A tryptophan marked one end of this site, with a phenylalanine nearby and a largely polar stretch of loops beyond. The target was NrdI from Helcococcus, the assembly flavoprotein of class Ib ribonucleoside-diphosphate reductase, and the design was a 75-residue minibinder. All structures and effects here came from prediction, and none was confirmed by experiment.

Target sequence: MYIIVDSITGNSIKFAIKTGYTYMKVKDRKNIKEGDKFLLITRCQNFGEIPMNTQLLLDKYHDQCIGVAVSGNRNWGKHFGISGDLIEKQYNIKCILKFEGTGYPHEVEIVKKFIEQYEREHND

Starting binder: NLKFPDESDYYEFVDRIFDRILEVYMEIAKRKGVSDERIERLFEVMRKYQKRLYKGEDIEEVIRELIKALNEIIQ

The binder's first helix ran from target K27 and R29, past I8, R43 and Q45, to W76. Its second helix met target F47, E49 and M52. Each round mutated the parent, meaning the best design so far.

## Round 1: D15->E and L22->F

In the first helix, binder D15 formed a salt bridge with target R43 and lay against Q45, while binder L22 touched target N46 and W76. The pair was predicted to be affinity-neutral and was not kept. E15 preserved the bridge and reached the target's M52 backbone, and F22 added target F47. However, binder Q50 stopped packing against target Q45, so gains and losses may have cancelled.

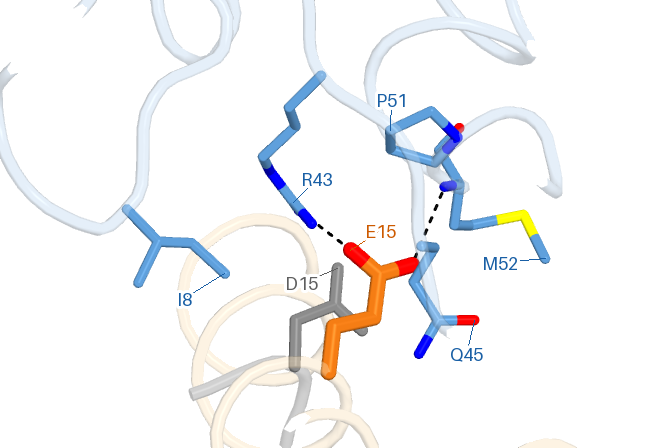
D15->E near target R43, Q45 and M52, with the old side chain gray, the new one orange and target residues blue. The close-ups each come from a single predicted structure, whose polar contacts are dashed; only those that persist from model to model count as bonds in the text.

## Round 2: R16->L and Q50->L

Binder R16 rested on target I8, and Q50, in the second helix, lay against target Q45 and hydrogen-bonded to N46. Modelled binding was essentially unaltered, and the parent stayed. Both leucines kept the packing, though the bond to N46 went. Nonpolar contact apparently sufficed in this combination.

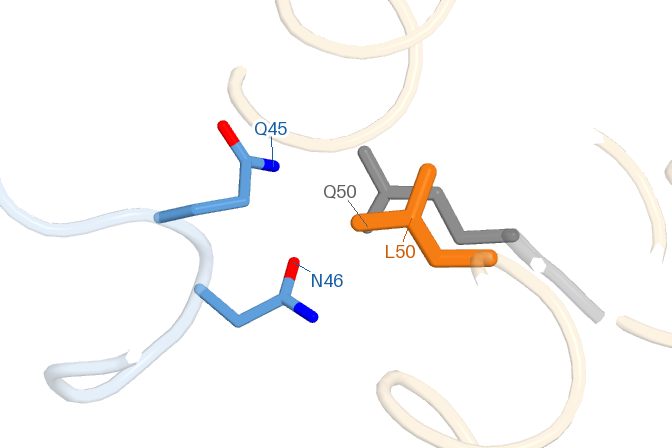
Q50->L beside target Q45 and N46.

## Round 3: S8->E and K51->R

Binder S8 touched target K27 and hydrogen-bonded to R29 and N53, whereas binder K51 had no stable partner. This variant was expected to bind more weakly than the parent. E8 gained a salt bridge with R29 and kept its backbone bond to N53 but lost the serine's side-chain bonds, and R51 only grazed target E49. Charge pairing may have been a poor substitute for a small, well-placed hydroxyl.

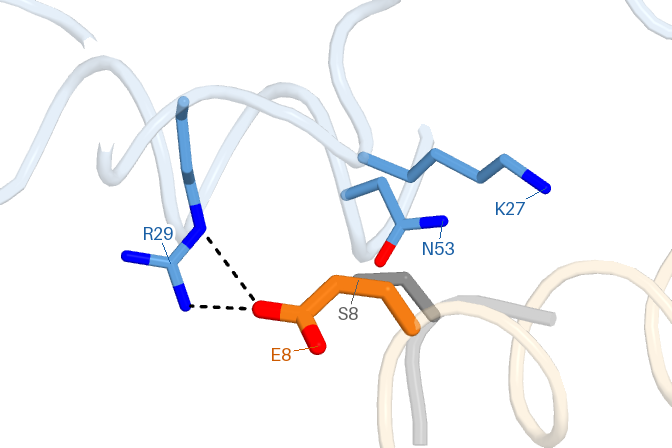
S8->E among target K27, R29 and N53.

## Round 4: E12->I and M26->Y

Along the first helix, binder E12 contacted target I8 and binder M26 contacted target W76. The prediction marked these mutations as affinity-reducing. I12 still met I8, and Y26 touched both W76 and target F47, so the contacts offered no clear explanation for the loss.

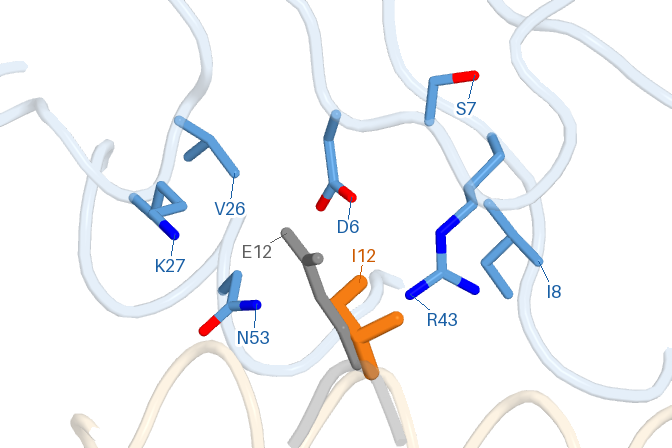
E12->I with target I8 and its surroundings, including K27 and R43.

## Round 5: D15->W and M46->Q

Binder D15 held the bridge to target R43, while M46, in the binder's second helix, only brushed target N46. Predicted binding was severely impaired. No reliable complex emerged, leaving no new contacts to read. An indole may have been too bulky for the space by R43, though the glutamine could have contributed.

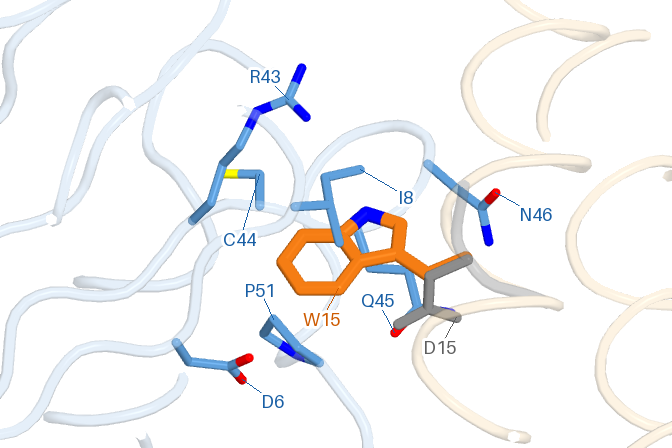
D15->W near target I8, R43 and Q45.

## Round 6: R16->W and R47->N

Binder R16 lay on target I8, and binder R47 packed and paired its charge with target E49. The computed binding was weaker than the parent's. W16 stayed on I8, while N47 left E49 and hydrogen-bonded to target N46. Losing the salt bridge was a plausible cost, but the tryptophan's share could not be separated.

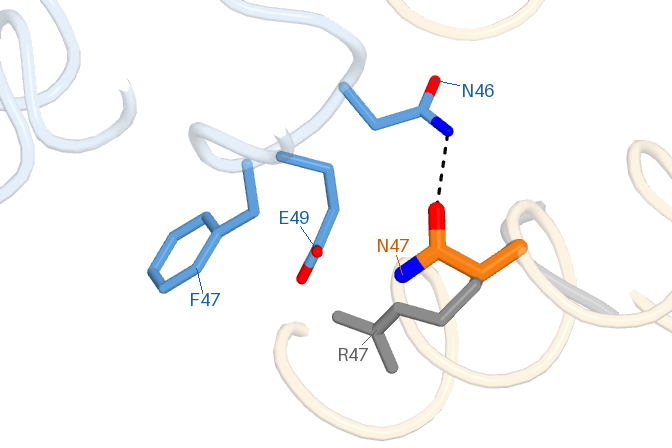
R47->N beside target N46, F47 and E49.

## Round 7: D15->N and F43->W

These mutations removed the charge that binder D15 offered target R43 and enlarged binder F43, which sat against target F47. They came out neutral for predicted affinity and were dropped. N15 hydrogen-bonded to target Q45 and the M52 backbone, and W43 added target H79, while some packing elsewhere was lost. Binder D19 took over the bridge to R43, which may have covered for the missing charge.

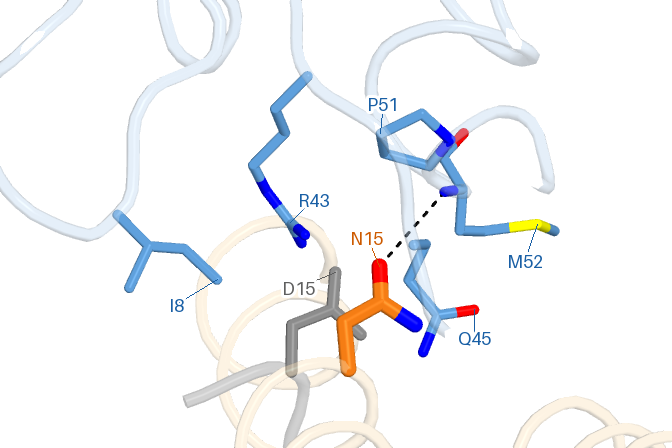
D15->N near target R43, Q45 and M52.

## Round 8: S8->D and Q50->L

Both original residues were hydrogen bonders, binder S8 to target R29 and N53, and binder Q50 to target N46. Modelled binding fell sharply. D8 traded the serine's side-chain bonds for a bridge to R29, and L50 kept only its packing on target Q45. Since Q50->L had been tolerated in round 2, suspicion fell mainly on the aspartate.

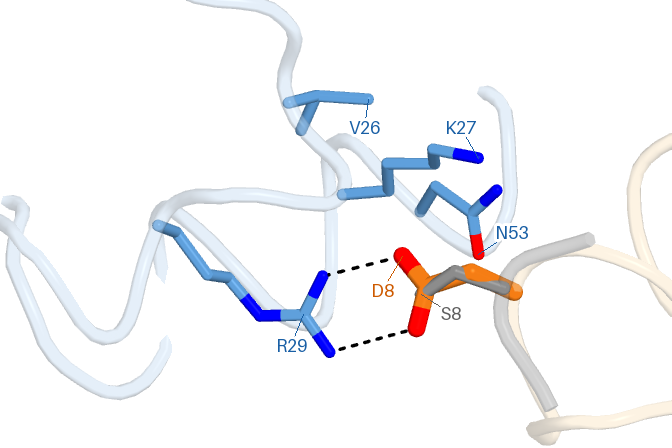
S8->D among target K27, R29 and N53.

## Round 9: D15->L and F43->D

Here binder D15, the partner of target R43, became nonpolar, and binder F43, against target F47, became acidic. The variant was predicted to bind far more weakly than the parent. L15 packed against target I8, R43 and Q45, and D43 remained on F47. Binder D19 again picked up R43, but that was not enough. A leucine among polar groups and a carboxylate against an aromatic ring were both likely mismatches.

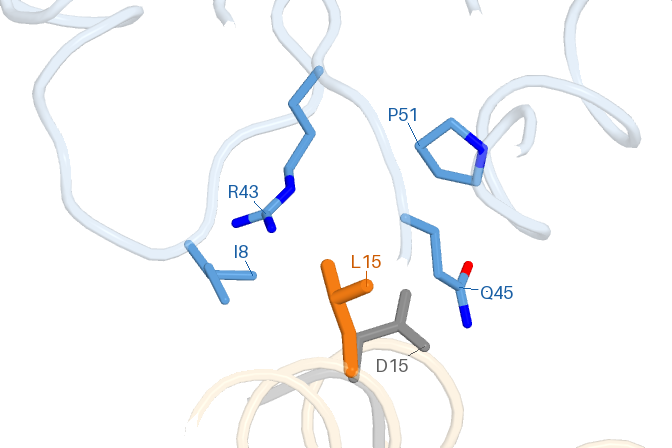
D15->L near target I8, R43 and Q45.

## Round 10: D15->Y and R47->K

Each of these binder positions held a salt bridge, D15 with target R43 and R47 with target E49. The predicted effect was strongly affinity-reducing, and the binder could not be placed with confidence. Lysine at least conserved the charge, so the ring at position 15 seemed the likelier cause, echoing round 5.

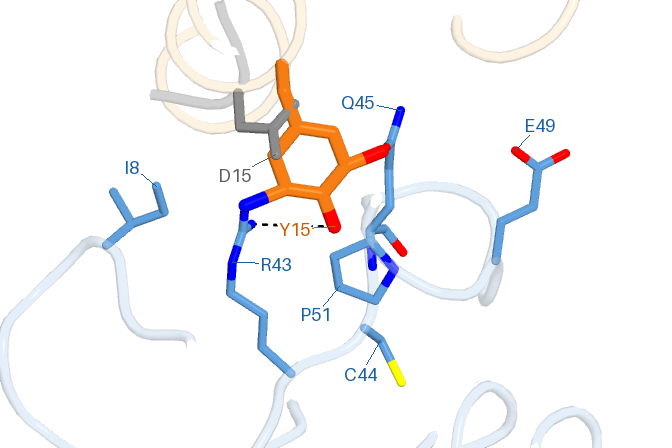
D15->Y near target R43, Q45 and P51.

## Round 11: F18->M and F43->A

Binder F18, in the first helix, only skimmed target Q45 and N46, and binder F43 leaned on target F47. Modelled binding improved, and this design became the parent. M18 remained marginal, A43 still touched F47, and binder Q50 gained hydrogen bonds to target Q45 and E49. Less bulk may have let the second helix settle more favorably. Tryptophan at 43 had been tolerated, however, so simple crowding was not established, and neither mutation was tested alone.

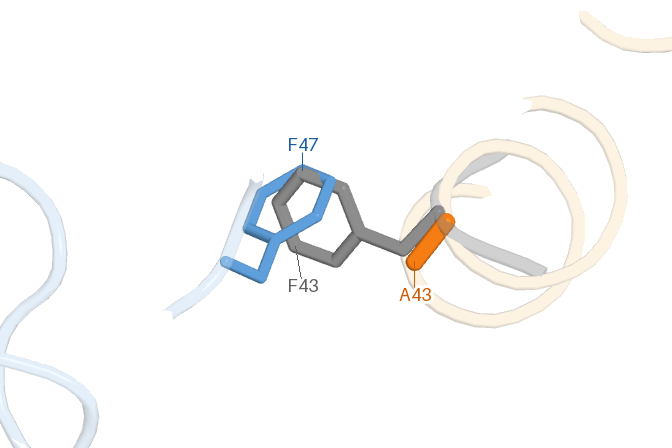
F43->A beside target F47.

## Round 12: S8->D and R16->M

In the new parent, binder S8 still bonded to target R29 and N53, and binder R16 both packed on target I8 and hydrogen-bonded to its backbone. The computed binding was much weaker than this parent's. D8 again bridged to R29, M16 lost the backbone bond, and binder D15 and D19 slipped off I8. Every design with an acid at position 8 had now fared worse, which pointed to a preference for serine.

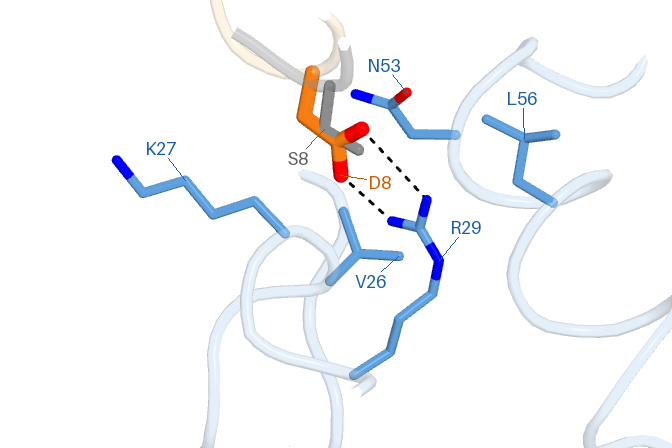
S8->D with target K27, R29, N53 and L56.

## Round 13: D9->A and R47->D

Binder D9 formed a salt bridge with target K27, as binder R47 did with target E49. The mutations were predicted to cut affinity steeply. A9 made no lasting contact, and D47 put a negative charge close to E49. Losing both bridges while introducing repulsion probably accounted for the drop.

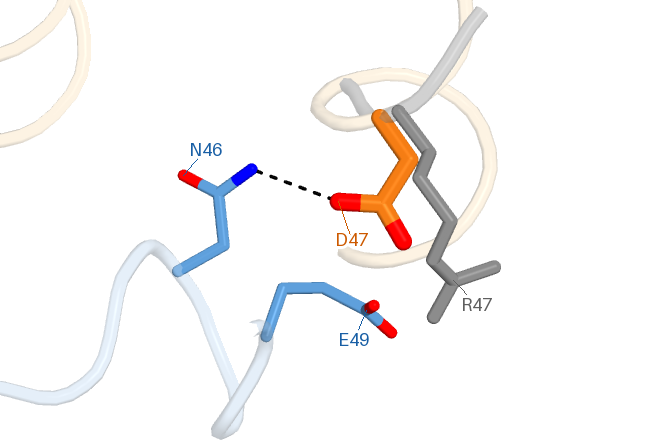
R47->D near target N46 and E49.

## Round 14: R16->H and I39->K

Binder R16 gripped target I8, and I39, in the binder's second helix, packed against target F47. Predicted binding was impaired. H16 and K39 each made only glancing contact with those partners, and the bond to the I8 backbone disappeared. Histidine probably lacked the reach, and lysine was likely a poorer neighbor for the ring.

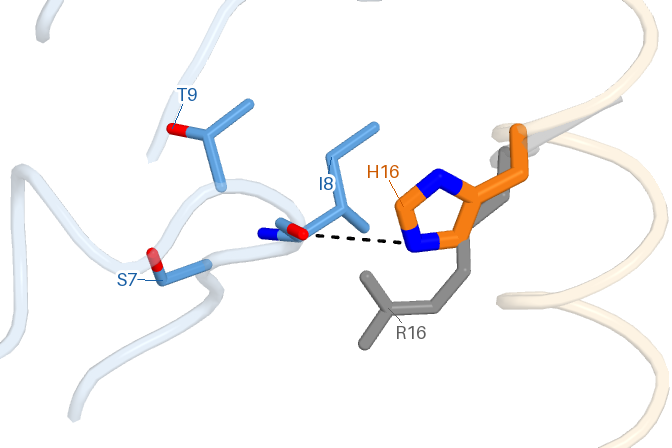
R16->H by target S7, I8 and T9.

## Round 15: D19->M and V34->F

Binder D19 touched target I8, while binder V34, in the loop between the helices, had no steady contact with the target. This variant was expected to bind more strongly than the parent and replaced it. M19 packed on both I8 and target Q45, although binder D15 left I8 and binder Q50 lost its packing on Q45. A flexible nonpolar chain plausibly suited I8 better than a carboxylate. F34 stayed clear of the target, but an indirect contribution remained possible.

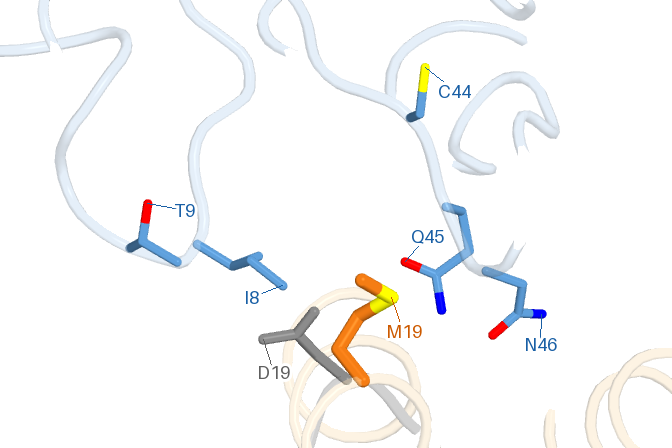
D19->M near target I8, Q45 and N46.

## Round 16: D9->E and D15->H

Both binder aspartates still held their bridges, D9 to target K27 and D15 to target R43. The prediction was a large loss of affinity, with no trustworthy binding mode. The first mutation kept its charge, whereas histidine repeated the pattern of tryptophan and tyrosine, suggesting again that rings fitted poorly at position 15.

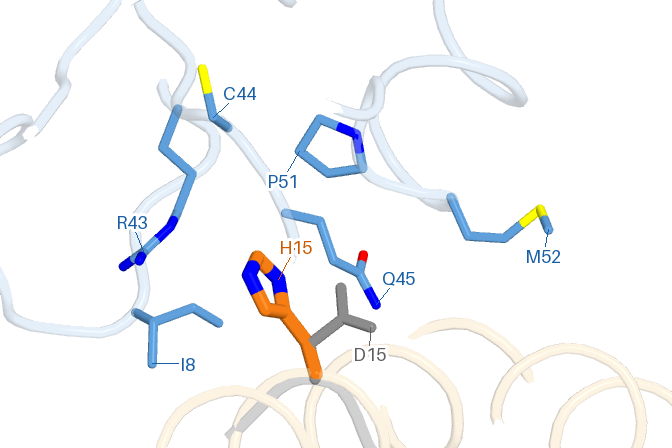
D15->H near target R43, Q45 and M52.

## Round 17: D15->A and R16->H

These binder neighbors engaged the target side by side, D15 at R43 and Q45, and R16 at I8. Modelled binding weakened, and the parent stayed. A15 offered only a backbone hydrogen bond to Q45, and H16 scarcely reached I8. With binder position 19 now methionine, the acid that had earlier taken over R43 was also missing. Either mutation could have caused the loss.

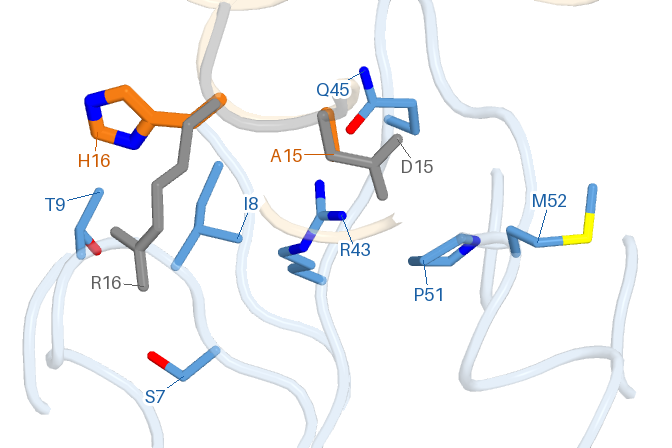
D15->A and R16->H with target I8, R43 and Q45.

## What the target wanted

The best design came from round 15 and carried F18->M, D19->M, V34->F and F43->A. Its predicted binding was far better than the starting binder's, with a confidently modelled interface.

Final binder: NLKFPDESDYYEFVDRIMMRILEVYMEIAKRKGFSDERIERLAEVMRKYQKRLYKGEDIEEVIRELIKALNEIIQ

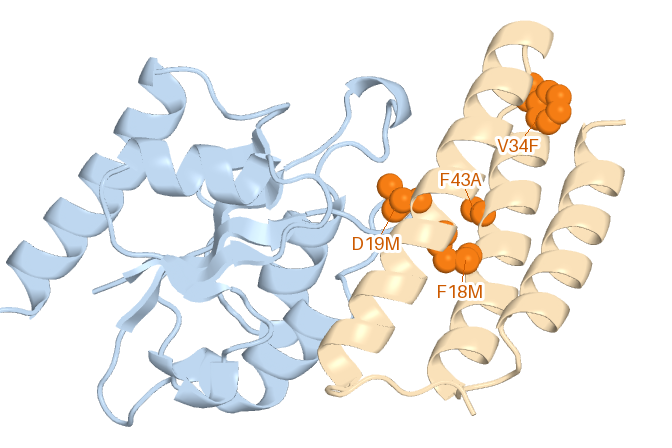
The final complex, with the target pale blue, the binder pale orange and the side chains changed from the start as orange spheres.

Because mutations came in pairs, the preferences at single positions remained inferences. At the basic end of the site, the predictions favored serine at binder position 8, bonding to target R29 and N53, flanked by binder acids E7 and D9 pairing with target R29 and K27. Binder position 15 suited an unringed polar side chain by target R43 and Q45: aspartate, with glutamate or asparagine tolerated. Around target I8, they favored binder R16, which reached the backbone, and M19.

Toward target F47 and W76, the favored surface was nonpolar and did not need binder aromatics, being built from L22, M26, I39 and A43. Binder R47 lay against target E49, though without a salt bridge in the final model, and binder Q50 hydrogen-bonded to target Q45, N46 and E49. Binder Y11 and Y54, never varied, covered target M52.

The predictions argued against acids at binder position 8, rings at 15 or 16, charges facing target F47 and a negative charge beside target E49. Above all, they favored preserving the polar contacts at binder positions 8 and 15 while adjusting the nonpolar packing nearby.